The site on this target, the sulfur carrier subunit of molybdopterin synthase from Bacillota, poses a problem of mixed chemistry. Aromatic and aliphatic side chains lie among charges of both signs, much of them on loops, so a binder has to cover greasy surface while accommodating the polar groups beside it. Every structure and every effect on binding described here is a computational prediction, and none is a measurement.

Target sequence: MINVLFFAAIREEAGVEQVTVDKQDITVKELKEYVQETYKLSSLKQTMTAVNEEFVTDEETIGTGDTVAFIPPVSGG

Starting nanobody: QVQLVESGGGLVQAGGSLRLSCAASGRTDSINIVGWFRQAPGKEREIVGAISVRTGSTYYADSVRGRVTISRDYAQNTVYLQMNSLKPEDTAVYYCAAFRLGLEDLWPIEELYDYWGQGTQVTVSS

Backbone model:
């Protein structure tokens, strides 16, 4: 199980602040695609991704127990 | 899942001091950062500062640097904002907010904070 955290506009669009995904050994890119399709979200291509509170690229591999955060581009306040 | 309540606001003369409290309840183990924000009349809400609940590291906005201190009482799940040398420009509603990640680059970005208190008014008279 992968824990997926949503923030800001993504959280509002999804209607929940987090979900669990029953996947393993997938890339960040693959997870973005799965989550977009499953929760009917706008493109996540421009979102920042953190895995276990460390920013990563779309090529990073995600495993069971990882926490993944998708953070949309935001204008500073 | 998390409730935040600010207290300690009020009327104070310029040059004075005030301590605000932010009490957290509920699933507080999900919180990594507590931030203080303020919104003056006619202005956008802005960060004042923040503290990591895990490390105690602090961040302060340039507009208040040297005049504020943020601290935490872990046992009471409470974060404090001590403000000194208050100016009329500090008049605002002050909010505490909580963020689920410990990523320091994101602390100033209010849109990312998941939980917000209702705010407490601070009025600094000249």
């Amino acid at each position: 199980m992968i824990n997926v955290l949503f923030f800001a506009a993504i959280r509002e669009e999804a209607g929940v602040e987090q979900v669990t995904v029953d996947k393993q050994d997938i890339t960040v890119k693959e997870l973005k695609e799965y989550v977009q399709e499953t929760y009917k979200l706008s493109s996540l291509k421009q979102t920042m991704t953190a895995v276990n509170e460390e920013f990563v690229t779309d090529e990073e591999t995600i495993g069971t127990g990882d926490t993944v955060a998708f953070i949309p581009p935001v204008s500073g306040g | 899942q998390v409730q935040l309540v600010e207290s300690g606001g009020g009327l104070v003369q310029a040059g004075g001091s005030l301590r605000l409290s932010c009490a957290a309840s509920g699933r507080t183990d999900s919180i990594n950062i507590v931030g203080w924000f303020r919104q003056a009349p006619g202005k956008e809400r802005e960060i004042v500062g923040a503290i990591s609940v895990r490390t105690g590291s602090t961040y302060y906005a340039d507009s208040v640097r040297g005049r504020v201190t943020i601290s935490r009482d872990y046992a009471q799940n409470t974060v404090y904002l001590q403000m000194n040398s208050l100016k009329p420009e500090d008049t605002a509603v002050y909010y505490c907010a909580a963020f689920r990640l410990g990523l320091e680059d994101l602390w100033p970005i209010e849109e990312l904070y998941d939980y917000w208190g209702q705010g407490t008014q601070v009025t600094v008279s000249s």

Residues are numbered sequentially along each chain, with no antibody numbering scheme. The starting nanobody engages the target through CDR3. Its Phe99, Arg100, Leu101 and Asp114 gather around target Phe7, its Leu103 and Leu106 lie against target Phe55, and its Ile109, Glu111 and Leu112 meet target Val74. Each variant is built on and compared with the reference, meaning the best design so far.

Variant R100E gives a large loss of predicted affinity. In the reference, binder Arg100 hydrogen-bonds to the backbone of target Phe6 and Glu17 and rests against Phe7 and Glu17, despite the like charge of target Arg11 nearby. With glutamate, no reliable pose emerges. A carboxylate might seem a better neighbour for Arg11, but it cannot donate hydrogen bonds and would face the acidic Glu17, which probably matters more.

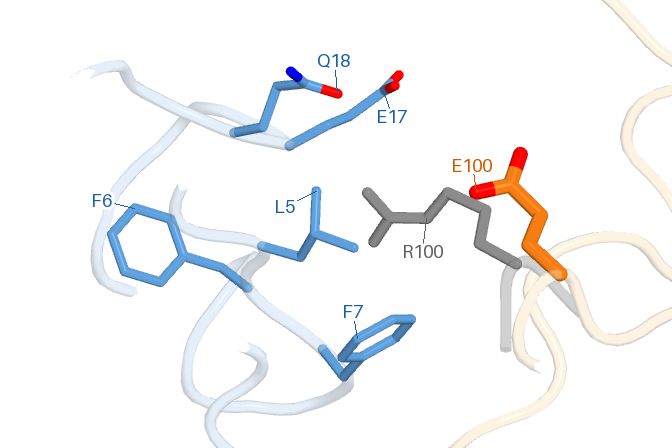
R100E beside target Phe6, Phe7 and Glu17, with the old side chain in gray, the new one in orange and target residues in blue. These views use one predicted model apiece and draw its polar contacts as dashes; the text counts only contacts that most of the models share.

What G102H produces is weaker predicted binding. The backbone of binder Gly102 hydrogen-bonds to target Glu53, whereas histidine keeps no stable contact and the nanobody sits differently. The loop may need glycine's small size or backbone freedom to make this approach.

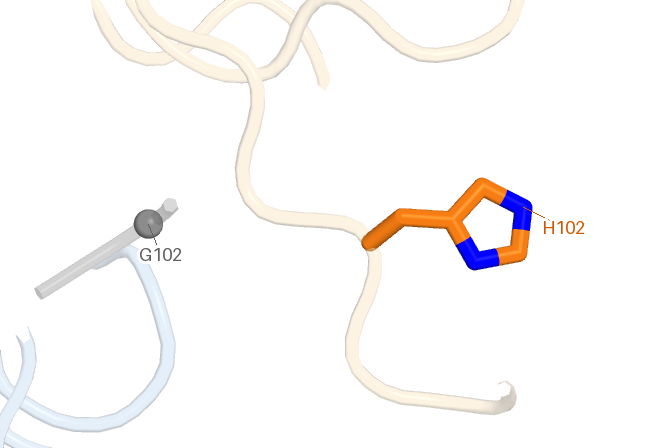
G102H, with the old binder laid onto the new pose and no target residue close enough to be drawn.

With R100V/L101W/L103F, predicted binding moves downward. The binder gives up the hydrogen bonds of Arg100 and enlarges both Leu101, which lies against target Phe7 and Ala69, and Leu103, which lies against target Glu53 and Phe55. The complex cannot be placed with confidence, and the cost cannot be divided among the replacements.

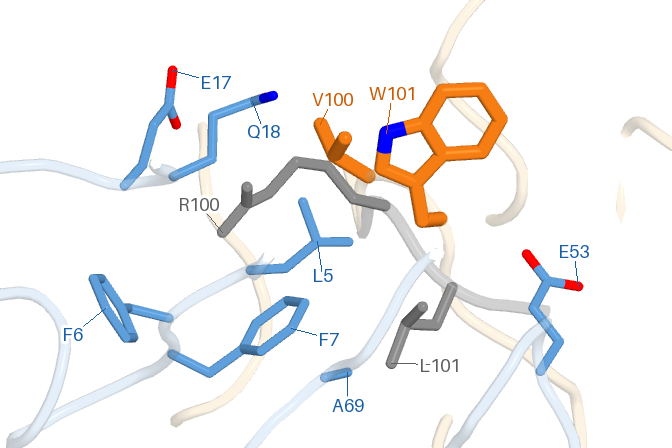
L101W and R100V near target Phe6, Phe7, Glu17 and Ala69, with the variant laid onto the earlier design's pose.

Variant R100I brings a large drop in predicted affinity, again without a dependable pose. Isoleucine removes any repulsion from target Arg11 and could in principle cover target Phe7, but its side chain offers nothing to the target backbone. Glutamate's charge therefore seems an incomplete explanation for the earlier loss, and arginine's reach and donor groups look important in themselves.

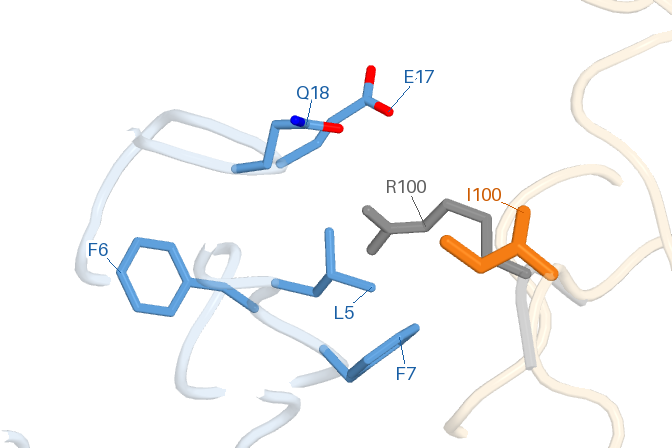
R100I beside target Phe6, Phe7 and Glu17.

E104N leaves predicted binding essentially unaltered. Neither glutamate nor asparagine at binder position 104 holds a lasting contact with the target, so this charge appears dispensable even in the middle of the binding loop. The reference keeps Glu104.

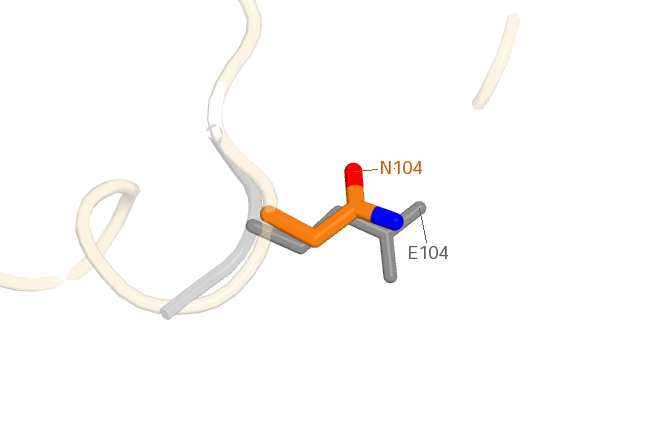
E104N, with no target residue near enough to be drawn.

For R100D/G102L/L103W, the predicted direction is downward. The pose shifts, and binder Asp100 and Leu102 have no consistent partners where arginine and glycine made hydrogen bonds. Binder Trp103 does find target Ala50, Glu53 and Ala69, but not Phe55, which leucine covered. Its own effect is unknown in this company.

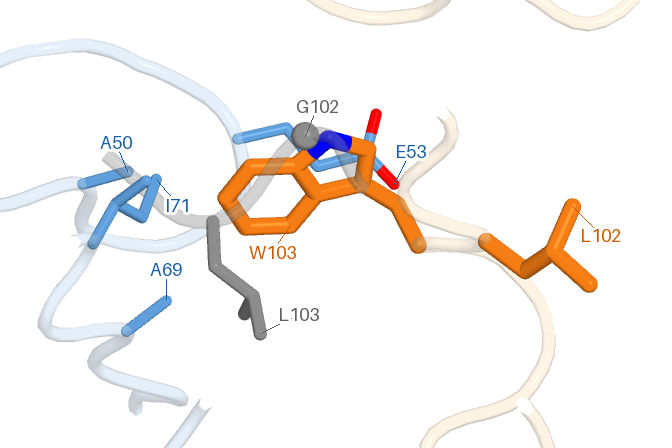
L103W and G102L near target Ala50, Glu53, Ala69 and Ile71, with the old binder laid onto the new pose.

Variant D114A costs predicted affinity. Binder Asp114 forms a salt bridge with target Arg11 and touches Phe7, while alanine only grazes Arg11. The neighbours rearrange too: binder Phe99 and Arg100 leave target Phe7, Arg100 trades its bond to the Phe6 backbone for contacts with target Leu5 and Gln18, and binder Leu101 reaches target Ile71. The aspartate plausibly holds this part of the loop in register, and may offset the positive charges of binder Arg100 and target Arg11.

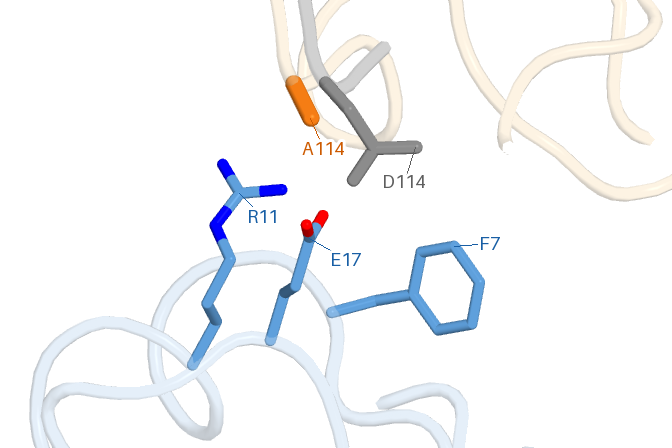
D114A with target Phe7, Arg11 and Glu17.

F99E weakens modelled binding. Binder Phe99 leans on target Phe7, and glutamate, a poor match for a nonpolar ring, makes no persistent contact. Binder Leu101 slides from target Ala69 to Ile71, and the bond from binder Gly102 to target Glu53 disappears. Closer contact between binder Asp114 and target Arg11 does not compensate.

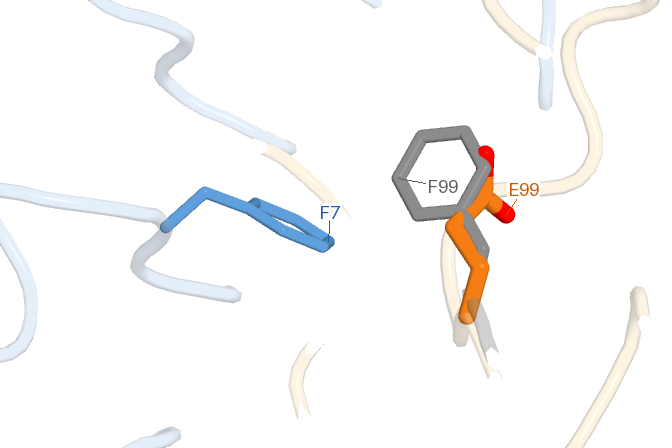
F99E next to target Phe7.

F99K/L106D/E111S sends predicted binding sharply downward, and no credible pose remains. Charges take the place of binder Phe99 and Leu106, which covered target Phe7 and Phe55, while serine shortens the side chain that met target Val74. Losing nonpolar cover on both rings is a likely cause, though no replacement is isolated here.

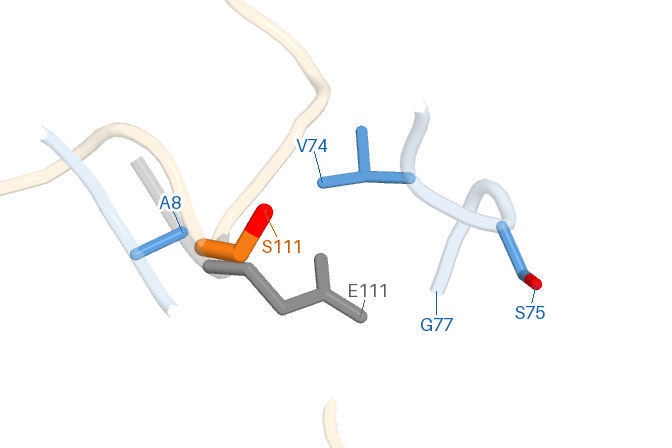
E111S near target Ala8, Val74, Ser75 and Gly77, with the variant laid onto the earlier design's pose.

Variant L103S shows a large loss of predicted affinity. Binder Leu103 nestles against target Glu53 and Phe55, and with serine the whole pose becomes uncertain. Since nothing else changes, this is good evidence that the position needs more nonpolar bulk than a small hydroxyl side chain supplies.

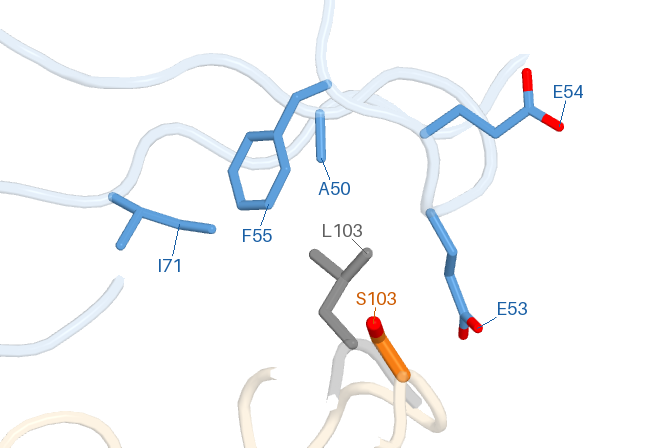
L103S among target Ala50, Glu53, Phe55 and Ile71.

N32K produces tighter predicted binding and becomes the reference. Binder position 32, in CDR1, only brushes target Glu53 as either asparagine or lysine. Elsewhere, binder Leu101 adds contact with target Ile71, and binder Asp114 settles against target Arg11. Both shifts also accompany F99E, so the contacts do not fully explain the gain. Longer-range attraction between the lysine and Glu53 is plausible, although no salt bridge appears.

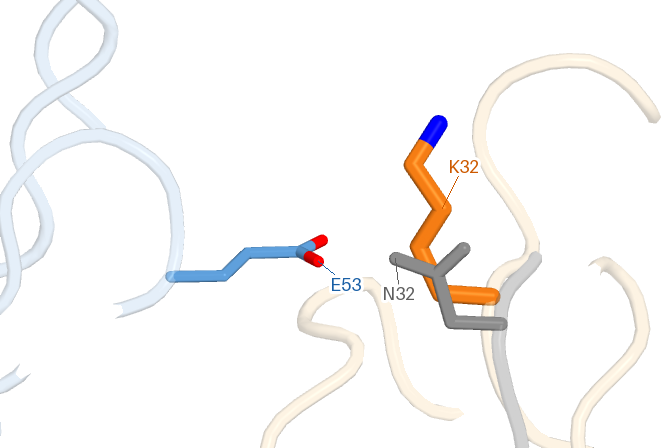
N32K near target Glu53.

With W107M/P108D/I109R, predicted binding moves upward, and all three replacements are carried forward. Binder positions 107 and 108 have no regular contact with the target before or after. Binder Arg109 keeps isoleucine's contact with target Val74 and adds a hydrogen bond to the backbone of target Pro72. A long aliphatic stem with a donor tip suits such a spot, but the other replacements may reshape the loop, so the credit belongs to the set.

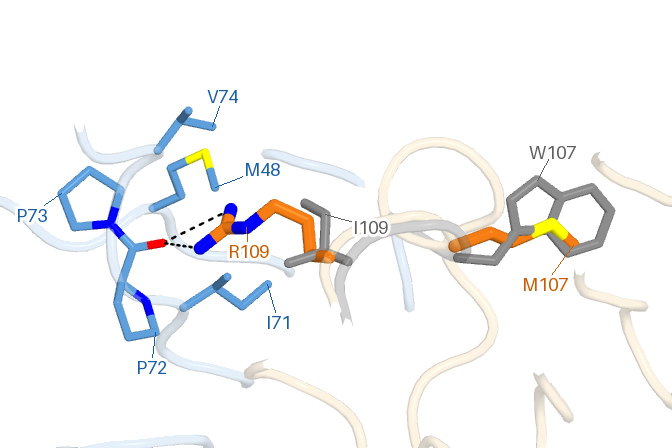
I109R and W107M near target Met48, Ile71, Pro72, Pro73 and Val74.

Variant L112P gives a steep fall in predicted affinity. Binder Leu112 rests on target Ile71, whereas proline loses its hold on the target and the nanobody adopts another pose. Proline both removes leucine's reach and restricts the backbone, and either could be responsible.

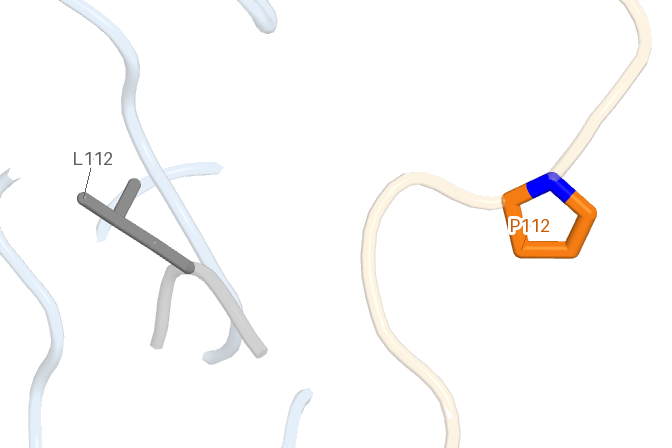
L112P, with the old binder laid onto the new pose and no target residue within drawing range.

What R100Q/G102Y/Y115D produces is much weaker predicted binding. Binder Gln100 still touches target Phe7 but lacks arginine's backbone bonds, and Asp115 loses the hydrogen bond from Tyr115 to target Glu17. Binder Tyr102 keeps the backbone bond to target Glu53 and leans against that residue, so glycine is not strictly required for the bond. Binder Leu101 moves from target Ala69 and Ile71 to Glu53, and Leu103 picks up target Ala50. Abandoning Glu17 may be the main cost, but the effects are entangled.

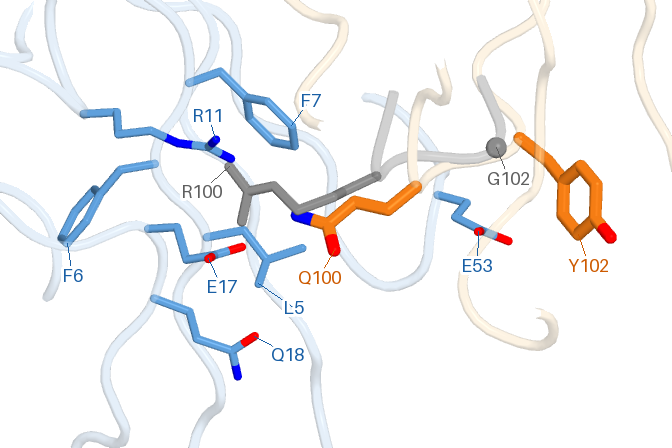
R100Q and G102Y with target Phe6, Phe7, Arg11, Glu17 and Glu53.

For L103R, the predicted direction is downward. Binder Arg103 retains leucine's contact with target Phe55 and hydrogen-bonds to the backbone of target Glu53, but binder Leu101 moves off target Phe7 toward Glu53. Arginine's stem may replace leucine's bulk in part, as serine cannot, yet the new bond does not appear to repay the disturbed packing.

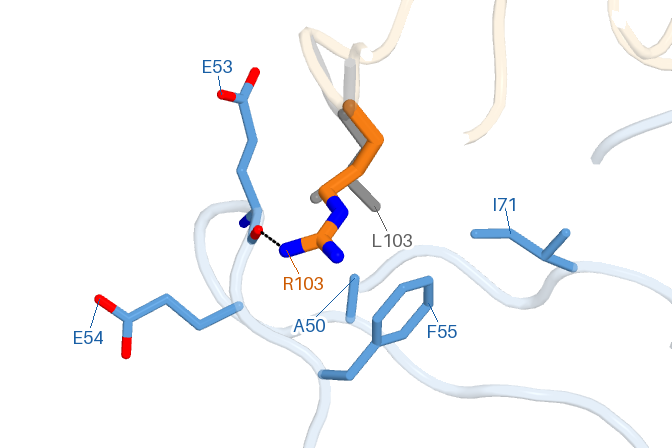
L103R among target Ala50, Glu53, Phe55 and Ile71.

Variant F99L yields a gain in predicted affinity and is the new reference. Binder Leu99 meets target Phe7 just as phenylalanine did, so the contacts do not account for the difference, though the smaller side chain may fit more easily. Taken with F99E, this suggests that the position needs nonpolar character but no aromatic ring.

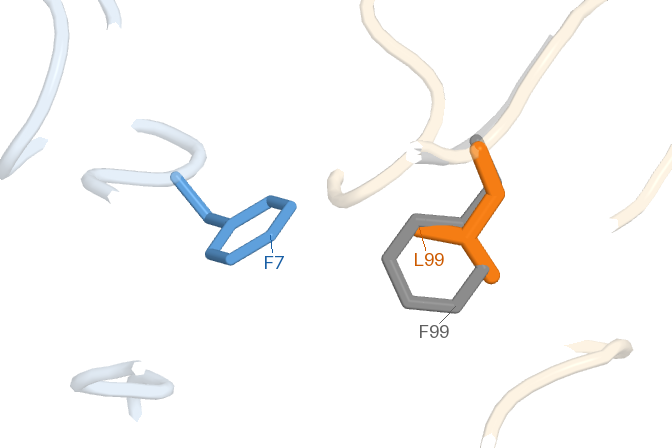
F99L next to target Phe7.

G102A/D105Y/L106F makes modelled binding far weaker. Binder Tyr105 lies against target Phe55, which aspartate only skimmed, and Phe106 adds target Met48 to leucine's contacts with Phe55 and Ile71. Binder Ala102, however, loses the backbone bond to target Glu53. That loss echoes G102H, but the added rings could also crowd the loop. Broader contact is no guarantee of better predicted binding.

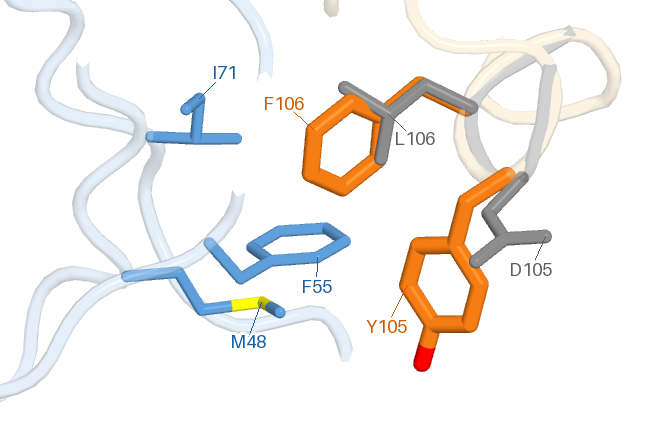
L106F and D105Y with target Met48, Phe55 and Ile71.

R100L takes predicted binding steeply downward. Binder Leu100 makes only glancing contact with target Phe7 and Glu17, the backbone bonds vanish, and binder Leu99 also comes away from Phe7. As with isoleucine, hydrophobicity is no substitute for arginine, which seems to secure its neighbour's packing as well.

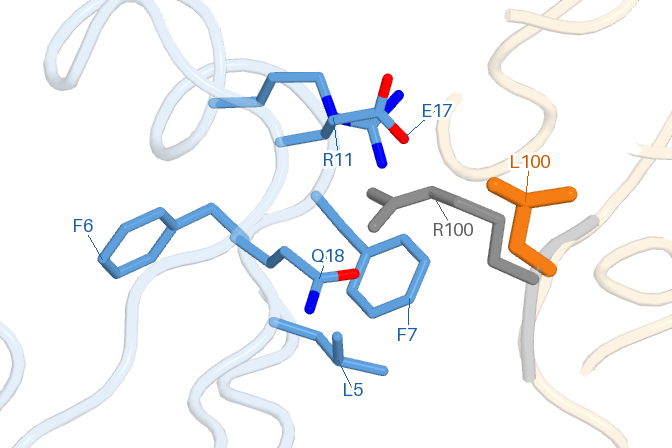
R100L with target Phe6, Phe7, Arg11 and Glu17.

The best design overall carries N32K/F99L/W107M/P108D/I109R. Its predicted binding is far better than that of the starting nanobody, and its interface is modelled with confidence.

Final sequence: QVQLVESGGGLVQAGGSLRLSCAASGRTDSIKIVGWFRQAPGKEREIVGAISVRTGSTYYADSVRGRVTISRDYAQNTVYLQMNSLKPEDTAVYYCAALRLGLEDLMDREELYDYWGQGTQVTVSS

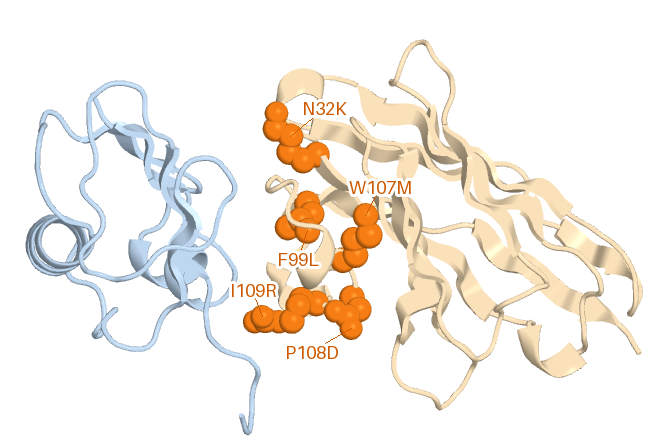
The whole final complex, with the target in pale blue, the binder in pale orange and the side chains that differ from the start as orange spheres.

The predictions favor a binder that combines aliphatic cover with well-placed polar anchors. Binder Arg100 is the clearest anchor, bonding to the backbone of target Phe6 and Glu17, and every variant that replaces it fares worse. Binder Asp114 should stay paired with target Arg11, and Gly102 is the safest choice opposite target Glu53. Binder Tyr115 bonds to target Glu17, though it is never tested alone.

The nonpolar surface, formed by target Phe7, Phe55, Ala69 and Ile71, is well served by leucines at binder positions 99, 101, 103, 106 and 112, with direct evidence at 99, 103 and 112. At the edges, the predictions favor binder Lys32 near target Glu53, and Arg109 by target Pro72 and Val74 in the company of Met107 and Asp108, while position 104 tolerates losing its charge. They argue against an acid at binder position 99, serine or arginine at 103, proline at 112, and giving up a polar anchor for extra hydrophobic bulk.